# Side-chain swaps in an antibody Fv against a FeoA-like protein

The target was a bacterial protein containing a FeoA-like domain, a small fold associated with ferrous iron transport.

Target sequence: MSRLATGEHATILSFGGGRAVQNRLASLGFTPGVHVDMAQNYGFGPLIVTVRGTRVALGRGEAAQIMVRPRAE

The site spanned the loop from Ser2 to Thr6, the strand segments Gly7 to His9 and His35 to Gln40, the loop from Asn41 to Phe44, and the chain's end from Arg71 to Glu73. Arg55 and the helical Arg60 also belonged to it.

Starting Fv: VH: QVQLVQSGAEVKKPGASVKVSCKASGYTFTEFPIHWVRQAPGQGLEWMGRIAPIDGRTKYAPRLQDRVTMTRDTSTSTVYMELSSLRSEDTAVYYCARNTFPAPMAYWGQGTTVTVSS VL: DVVMTQSPLSLPVTLGQPASISCKSSQSLLDDEGNNKLHWFQQRPGQSPRRLIYKASNRDSGVPDRFSGSGSGTDFTLKISRVEAEDVGVYYCMQSIENTKTFGQGTRLEIK

A model of the two together, with the target as the first chain:
Amino acid sequence: MSRLATGEHATILSFGGGRAVQNRLASLGFTPGVHVDMAQNYGFGPLIVTVRGTRVALGRGEAAQIMVRPRAE
Amino acid sequence: QVQLVQSGAEVKKPGASVKVSCKASGYTFTEFPIHWVRQAPGQGLEWMGRIAPIDGRTKYAPRLQDRVTMTRDTSTSTVYMELSSLRSEDTAVYYCARNTFPAPMAYWGQGTTVTVSS
Amino acid sequence: DVVMTQSPLSLPVTLGQPASISCKSSQSLLDDEGNNKLHWFQQRPGQSPRRLIYKASNRDSGVPDRFSGSGSGTDFTLKISRVEAEDVGVYYCMQSIENTKTFGQGTRLEIK
């Protein structure tokens, strides 16, 4: 996820990290098969992602744990 | 403020290569993909491909993928488009264009004329 | 590749009269979020293209409100309510539903 450019879309495939990370991300709406939009990714610092109609701020470490299938814009 | 400034006009012979640059300013270079679009004299727009400067991922038009290469240099905020094995039908104006969040190709460079003649 | 077909290819209009440009795609441009991935561009003589309308109906900043876009799925229309001299140029539709972007052939708008 951390490599999605601003304005790109993707589908969540899987998670890295342990169960605590997976449970936290799932509670924010990040589950396999869900569509996500990258609202802001400068390439550094926090990302802003739209998931299930909600904007969620992610750290780059968290975003790197989310495996996605991107669709380029 | 967002600006895309392209390299100058080029004259090439058939069989040569050309490398056109597009220098971005006024925004965080790695945030948005940049496309390349060309226009032969009196003709329409042809999409050539795009590059995501965040990691260098590319997609090319199938018709050109054998001959086109797009790269970026994050230290100079510059993307490059290289077209090899030039033919006379490659004579065109070449544009770079940057996405905005909602949709592609909002900001355009001034264009670079490439002339291929024998 | 998604084929984009514009009509007419040449559009002479009288100043102050409306103009309408059609764009048809070989497949639906509607994504699973309800967005039509169809965009309109204007190219004035001697200039770079300019995005006018994104996602079928959203005007870009600085685009006069006499420009409007409509349509969904495979059939789209760009309308100019009252043509002005500065509107002379070539208009292109473009799809972004696929990674490989494709433009329509262009519609040349001229004042008769």
């Amino acid at each position: 996820m951390s490599r999605l450019a601003t304005g790109e879309h993707a589908t969540i495939l899987s998670f890295g990290g342990g169960r605590a990370v997976q449970n936290r991300l799932a509670s924010l709406g990040f589950t396999p098969g869900v569509h996500v939009d990258m609202a802001q990714n400068y390439g550094f610092g926090p990302l802003i992602v739209t998931v299930r109609g909600t904007r969620v701020a992610l750290g780059r470490g968290e975003a790197a744990q989310i495996m996605v299938r991107p669709r380029a814009e | 403020q967002v600006q895309l400034v392209q390299s100058g006009a080029e004259v090439k012979k058939p069989g040569a290569s050309v490398k056109v640059s597009c220098k971005a300013s006024g925004y965080t270079f790695t945030e948005f993909p940049i496309h390349w679009v060309r226009q032969a004299p009196g003709q329409g727009l042809e999409w050539m491909g795009r590059i995501a400067p965040i990691d260098g991922r590319t997609k090319y038009a199938p018709r050109l993928q054998d001959r086109v290469t797009m790269t970026r240099d994050t230290s100079t905020s510059t993307v490059y488009m290289e077209l090899s094995s030039l033919r006379s039908e490659d004579t065109a104006v070449y544009y770079c264009a940057r996405n905005t969040f909602p949709a592609p190709m909002a900001y355009w460079g001034q264009g670079t004329t490439v002339t291929v003649s024998s | 590749d998604v084929v984009m077909t514009q009509s007419p290819l040449s559009l002479p209009v009288t100043l102050g009269q409306p103009a309408s440009i059609s764009c048809k795609s070989s497949q639906s441009l509607l994504d699973d979020e309800g967005n039509n991935k169809l965009h309109w561009f204007q190219q004035r003589p001697g200039q770079s293209p300019r995005r006018l309308i994104y996602k079928a109906s959203n005007r870009d900043s600085g685009v006069p409100d006499r420009f409007s876009g409509s349509g969904s799925g495979t059939d789209f229309t760009l309308k100019i309510s009252r043509v002005e001299a500065e509107d002379v140029g070539v208009y292109y539709c473009m799809q972004s539903i696929e990674n490989t972007k494709t433009f329509g052939q262009g519609t040349r708008l001229e004042i008769k």

Numbering runs sequentially along each chain, without an antibody scheme. Binder residues carry VH or VL, and all others are the target's. Every structure and binding outcome here was predicted by computation, and none came from an assay. A script chose the swaps and applied them to the template, meaning the best design up to that point.

## Trial 1: tryptophan in place of VH Glu31

Tryptophan in place of VH Glu31, in CDR-H1, was strongly disfavored by the calculation. The glutamate had hydrogen-bonded to Thr6 through both backbone and side chain, while resting against Thr6, Asn41 and Tyr42. The variant could not be placed reliably on the target. A bulky indole probably suited this close, polar contact poorly.

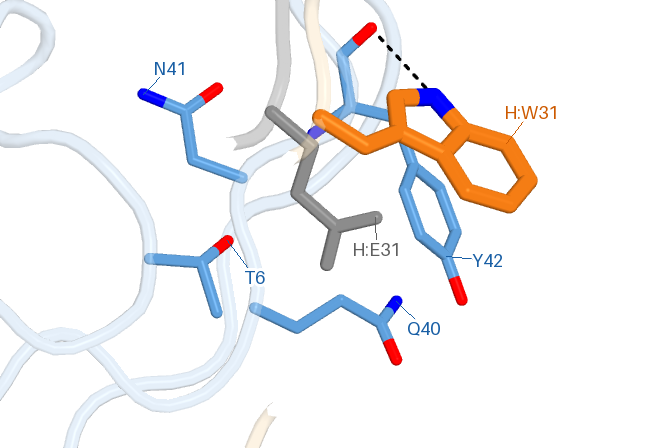
Tryptophan in place of VH Glu31, with the old side chain gray, the new one orange, and target Thr6, Asn41 and Tyr42 blue. Throughout, dashed lines are the polar contacts of just the one model drawn; the text follows the consensus of the predictions, so the two can differ.

## Trial 2: alanine in place of VH Thr30

With alanine in place of VH Thr30, in CDR-H1, the design ranked about level with the template and was not adopted. A hydrogen bond to the Tyr42 backbone gave way to glancing contact with Tyr42 and Gly43. Elsewhere, VH Ile54 gained packing against Asn41, and VL Asn99 against Ala72. The hydrogen bond seemed either dispensable or offset by these gains.

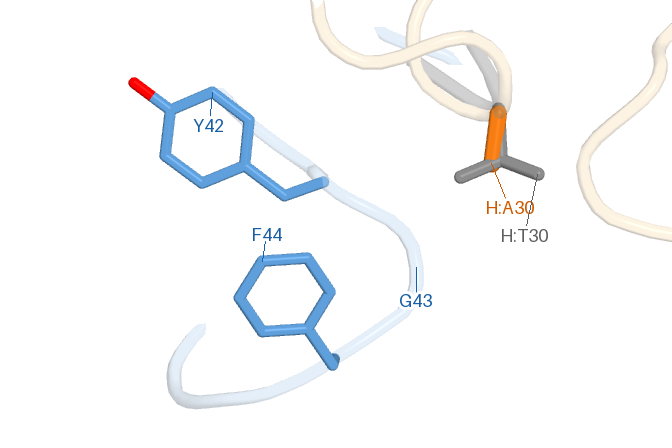
Alanine in place of VH Thr30, beside target Tyr42, Gly43 and Phe44.

## Trial 3: glutamine in place of VH Glu31, glycine in place of VL Asn99

Glutamine at VH 31 and glycine at VL 99, in CDR-L3, made the Fv much less likely to bind, by the model. The old residues had hydrogen-bonded to Thr6 and the Ala72 backbone, respectively, and no dependable complex emerged without them. Glutamine kept the glutamate's shape without its charge, while glycine may have loosened its loop. Either could have been responsible.

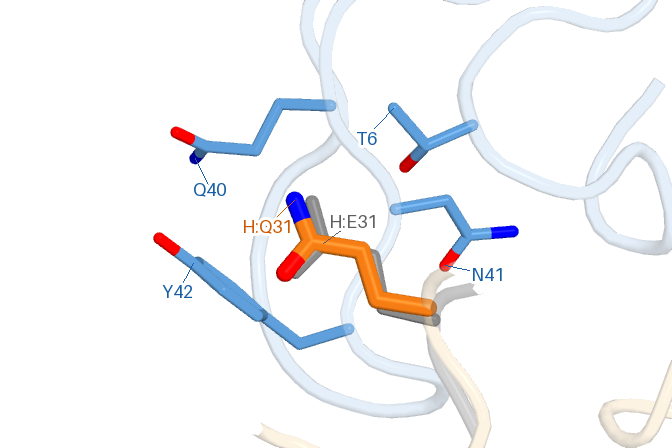
Glutamine in place of VH Glu31, near target Thr6, Asn41 and Tyr42.

## Trial 4: histidine in place of VH Pro104, asparagine in place of VL Glu33

This pair, histidine in CDR-H3 and asparagine in CDR-L1, ranked lower than the template. VH Pro104 had only grazed Glu73, and VL Glu33 had sat near the similarly negative Asp37. Removing that repulsion might have been expected to help, so the old contacts did not explain the loss, and the new pose was uncertain.

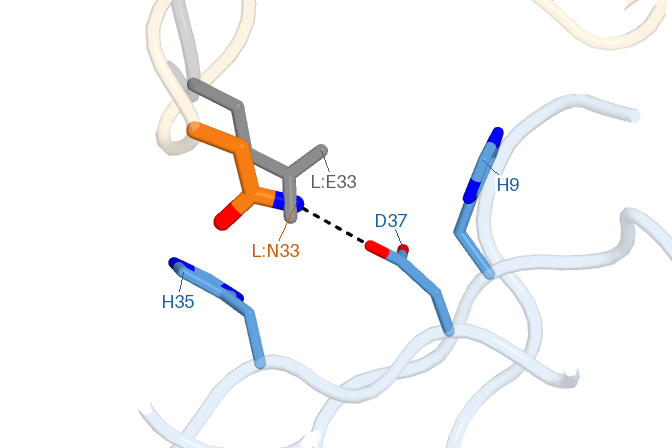
Asparagine in place of VL Glu33, with target His9, His35 and Asp37.

## Trial 5: phenylalanine in place of VH Arg57, tyrosine in place of VH Asn99, leucine in place of VH Pro104

Carrying phenylalanine in CDR-H2 and tyrosine and leucine in CDR-H3, this variant was expected to be a much weaker binder. VH Arg57 had formed a salt bridge with Glu8 and a hydrogen bond to the Arg3 backbone. VH Asn99 had bonded to the backbone of Glu73, a residue the proline brushed. No trustworthy pose remained. Trading polar partners for bulky, largely nonpolar groups plausibly hurt, though no single swap could be blamed.

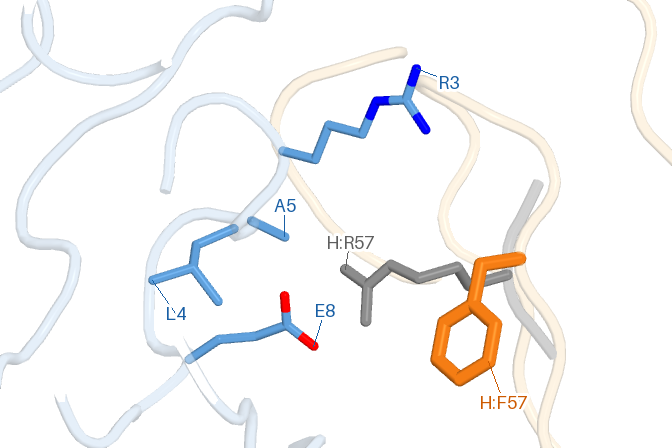
Phenylalanine in place of VH Arg57, laid onto the template's pose near target Arg3 and Glu8.

## Trial 6: aspartate in place of VL Glu33

Aspartate in place of VL Glu33 left the ranking essentially unchanged, and the template stood. The shorter side chain still held a negative charge close to Asp37, presumably preserving the repulsion. VL Asn99 gained packing against Ala72 without evident benefit.

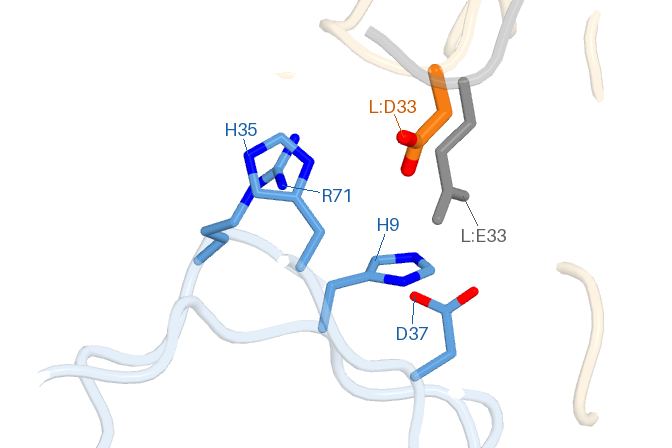
Aspartate in place of VL Glu33, near target His35, Asp37 and Arg71.

## Trial 7: leucine in place of VL Asp32

The calculation neither favored nor disfavored leucine in place of VL Asp32, in CDR-L1, and the swap was not kept. The aspartate had made a hydrogen bond to His35 and a salt bridge with Arg71. Leucine simply lay against His35, while VL Asn99 again picked up packing with Ala72. Those polar bonds may have been worth little more than the nonpolar contact that replaced them.

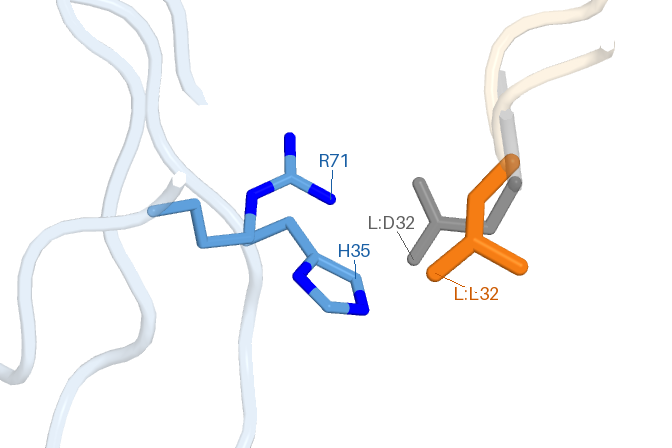
Leucine in place of VL Asp32, beside target His35 and Arg71.

## Trial 8: isoleucine in place of VH Arg50, tryptophan in place of VH Ile54

Isoleucine at VH 50 with tryptophan at VH 54, both in CDR-H2, ranked far lower. The arginine had paired with Glu8 and touched Ala72, while VH Ile54 had fitted against Arg3 and Gly43. The variant's placement was unresolved. A lost salt bridge, crowding by the indole, or both could have accounted for the drop.

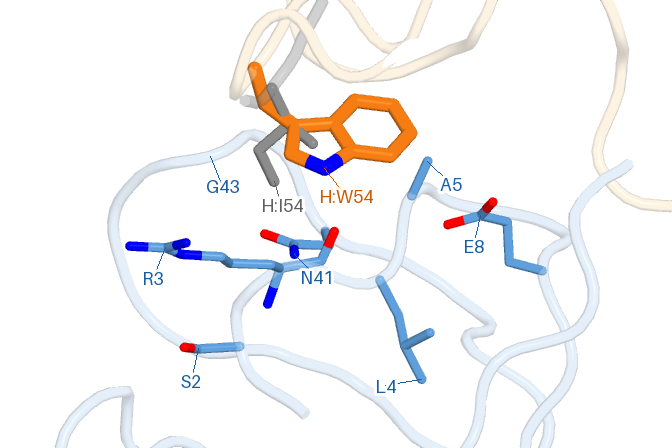
Tryptophan in place of VH Ile54, overlaid on the template's pose with target Arg3, Asn41 and Gly43.

## Trial 9: tyrosine in place of VH Thr28, lysine in place of VH Arg57, histidine in place of VL Lys101

By the model, tyrosine in CDR-H1, lysine in CDR-H2 and histidine in CDR-L3 together made binding far less likely. VH Thr28 had leaned on Tyr42, and VL Lys101 on Glu73. Lysine preserved the charge of VH Arg57, but perhaps could not engage both Glu8 and the Arg3 backbone as the broader guanidinium had. No reliable structure was available to support this, and the swaps' effects could not be separated.

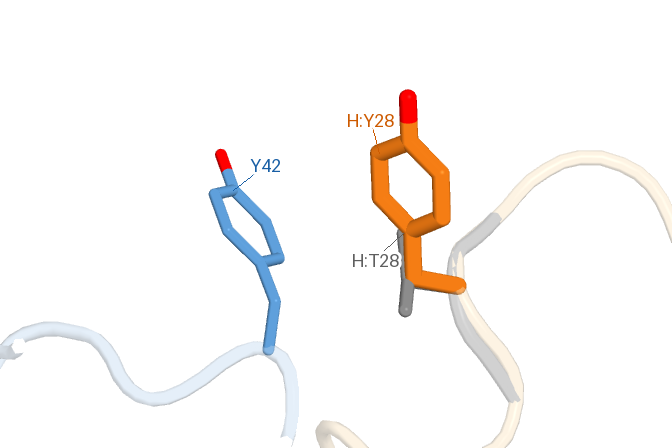
Tyrosine in place of VH Thr28, laid onto the template's pose beside target Tyr42.

## Trial 10: aspartate in place of VH Ile54, tyrosine in place of VH Phe101

The calculation heavily disfavored aspartate at VH 54 combined with tyrosine at VH 101, in CDR-H3. The isoleucine had covered Arg3 and Gly43, and the phenylalanine had lain across Thr6, Gly7 and Ala39. The variant found no convincing pose. Both swaps put polar groups into packing positions, where shedding water may have been costly.

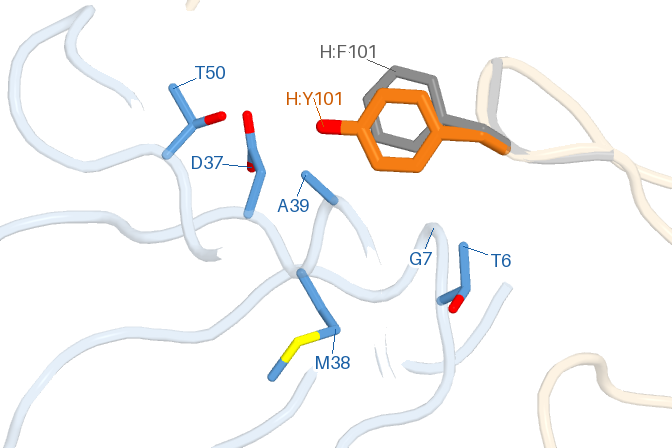
Tyrosine in place of VH Phe101, superposed on the template's pose near target Thr6, Gly7 and Ala39.

## Trial 11: methionine in place of VH Ile54, arginine in place of VL Glu33

With methionine at VH 54 and arginine at VL 33, the design was expected to be a stronger binder, and it became the template. Methionine kept the contacts with Arg3 and Gly43 and also reached Asn41. Arginine turned the like-charge pairing with Asp37 into a salt bridge, and both packed against and hydrogen-bonded to His35. Elsewhere, VL Lys37 gained a bond to the Ala72 backbone, and VH Phe101 lost touch with Thr6. Charge complementarity and flexible nonpolar packing were both plausible causes, and neither was tested alone.

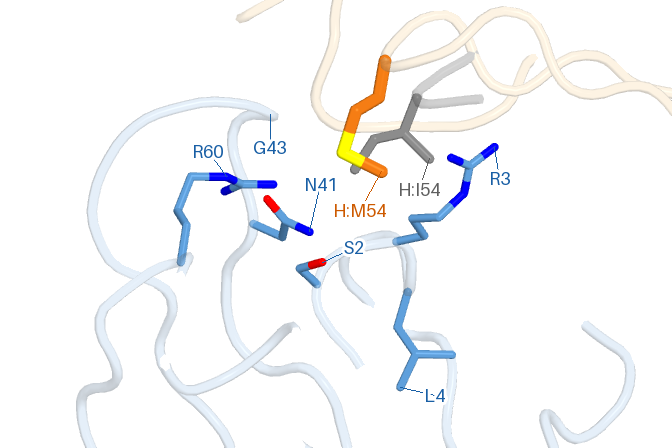
Methionine in place of VH Ile54, among target Arg3, Asn41 and Gly43.

## Trial 12: tryptophan in place of VH Glu31, threonine in place of VL Asp31

Tryptophan at VH 31, now accompanied by threonine in CDR-L1, ranked far below the new template. VH Glu31 had been bonded to Thr6 and packed against Tyr42, whereas VL Asp31 had scarcely reached His9. The variant had no well-defined binding mode. Since tryptophan alone had caused a large drop in trial 1, it was the likelier cause.

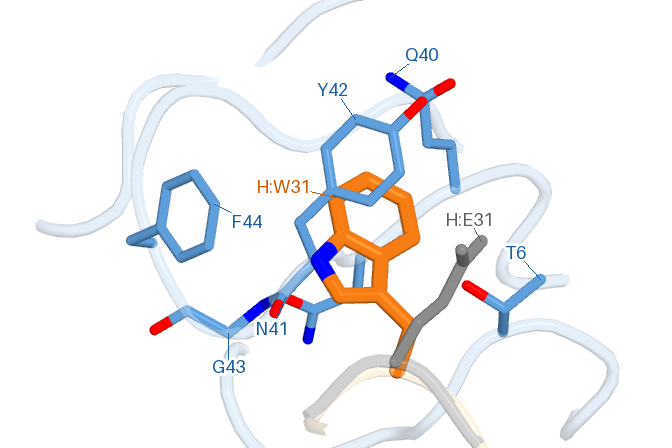
Tryptophan in place of VH Glu31, laid onto the template's pose with target Thr6 and Gln40 to Phe44.

## Trial 13: leucine in place of VH Pro33

Leucine in place of VH Pro33, in CDR-H1, was favored by the calculation and carried forward. Proline had packed only against Ala5, but leucine extended to Glu8 and Glu73 as well. VH Glu31 recovered its backbone hydrogen bond with Thr6, and VH Phe101 exchanged contact with Gly7 for Thr6. VH Arg57 regained its salt bridge with Glu8 and no longer pressed against the positive Arg3. The gain belonged to this one swap, probably because leucine filled spare room and let its neighbors settle.

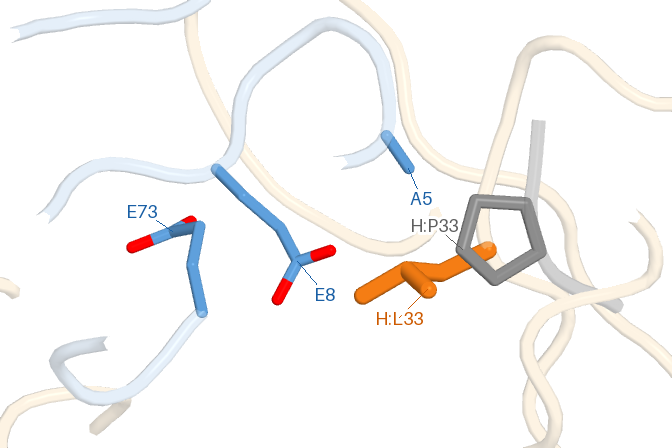
Leucine in place of VH Pro33, with target Ala5, Glu8 and Glu73.

## Trial 14: tyrosine in place of VH Leu33, arginine in place of VH Met54

Tyrosine at VH 33 and arginine at VH 54 left the Fv much less likely to bind, by the model. Tyrosine retained leucine's contacts and added a hydrogen bond to Glu8, but the salt bridge from VH Arg57 to Glu8 disappeared. The new arginine kept only methionine's packing with Gly43 and brought positive charge near Arg3 and Arg60. Repulsion, competition for Glu8, or both may have outweighed the added contacts of VH Phe101 with Gly7 and VL Lys37 with Ala72.

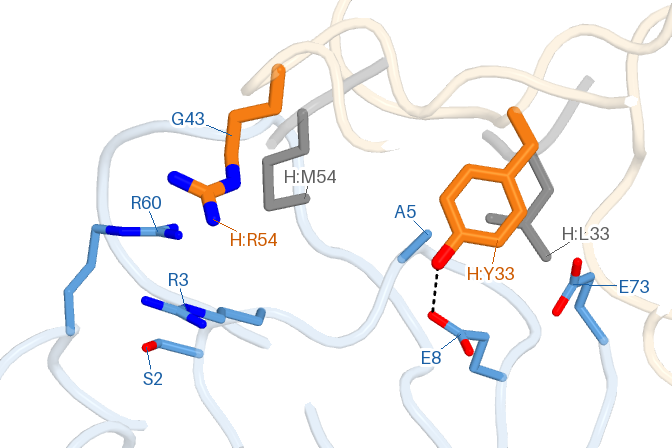
Arginine in place of VH Met54 and tyrosine in place of VH Leu33, near target Arg3, Glu8, Arg60 and Glu73.

## Trial 15: leucine in place of VH Arg57, serine in place of VL Arg33

A far weaker binder was expected from leucine at VH 57 together with serine at VL 33. VH Arg57 had held Glu8 and the Arg3 backbone, while VL Arg33 had paired with Asp37 and rested on His35. The variant could not be positioned with confidence. Neither replacement could form a salt bridge, which likely mattered, although their separate costs were unknown.

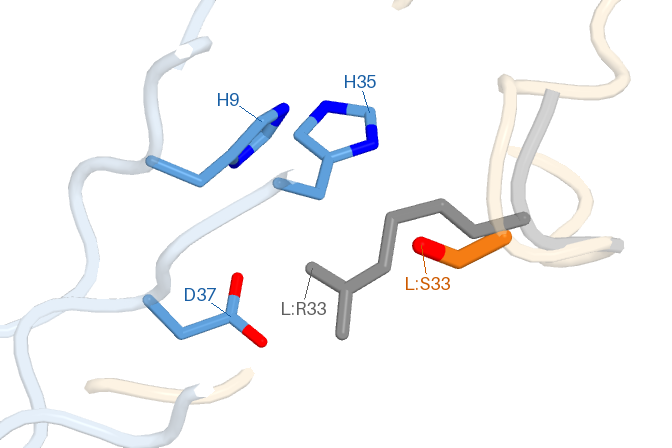
Serine in place of VL Arg33, overlaid on the template's pose beside target His9, His35 and Asp37.

## Trial 16: glycine in place of VH Ala103, isoleucine in place of VH Pro104, isoleucine in place of VL Lys37

Glycine and isoleucine in CDR-H3, with isoleucine in CDR-L1, ranked higher, and all were kept. VL Lys37 had by then only skimmed His9 and Ala72, whereas VL Ile37 packed against Glu73. VH 103 made no steady target contact before or after, and VH 104 still only grazed Glu73. VH Phe101 regained contact with Gly7. Better packing or a reshaped CDR-H3 may have helped, but the contacts did not settle which.

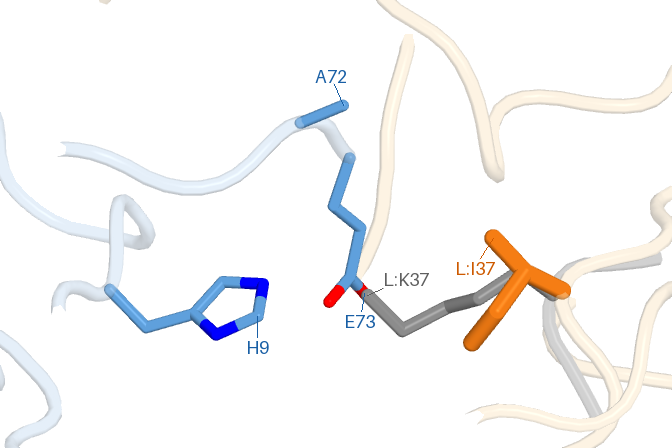
Isoleucine in place of VL Lys37, near target His9, Ala72 and Glu73.

## The resulting design

The design from trial 16 was the best overall and ranked far higher than the start. It carried VH Leu33, VH Met54, VH Gly103, VH Ile104, VL Arg33 and VL Ile37, and its interface was predicted with confidence.

Final Fv: VH: QVQLVQSGAEVKKPGASVKVSCKASGYTFTEFLIHWVRQAPGQGLEWMGRIAPMDGRTKYAPRLQDRVTMTRDTSTSTVYMELSSLRSEDTAVYYCARNTFPGIMAYWGQGTTVTVSS VL: DVVMTQSPLSLPVTLGQPASISCKSSQSLLDDRGNNILHWFQQRPGQSPRRLIYKASNRDSGVPDRFSGSGSGTDFTLKISRVEAEDVGVYYCMQSIENTKTFGQGTRLEIK

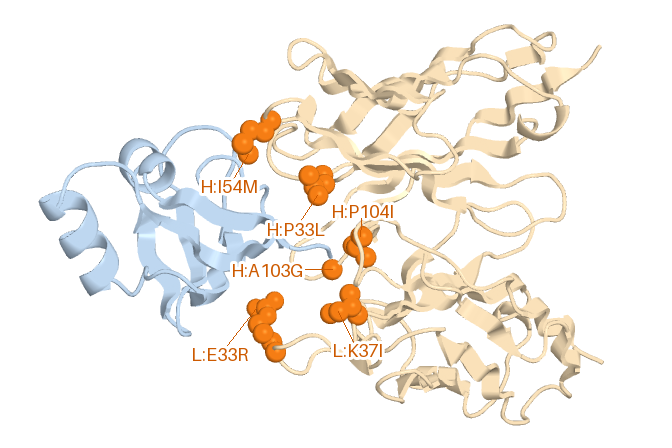
The whole final complex, with the target pale blue, the binder pale orange, and side chains that differ from the start as orange spheres.

## What the target wanted from a binder

The predictions favored a CDR-H1 fitted closely to the target's loops, with VH Glu31 bonded to Thr6 and VH Thr28 and VH Phe32 packing alongside. Leucine at VH 33, against Ala5 and Glu8, was the only improvement isolated by a single swap, and tryptophan at VH 31 the only isolated loss.

The other preferences were inferred from combined swaps. The calculation favored arginines facing the target's acids, at VH 57 for Glu8 and at VL 33 for Asp37. It favored nonpolar side chains for packing: methionine at VH 54 by Arg3 and Gly43, phenylalanine at VH 101 over Thr6, Gly7 and Ala39, and isoleucine at VL 37 by Glu73, the last together with VH Gly103 and VH Ile104. The polar bonds of VH Thr30 and VL Asp32 appeared replaceable in the starting design.

By the same predictions, the changes to avoid were great bulk at VH 31 and, more tentatively, charge or a large ring at VH 54, tyrosine at VH 33 or VH 101, and loss of VH Arg57, even to lysine.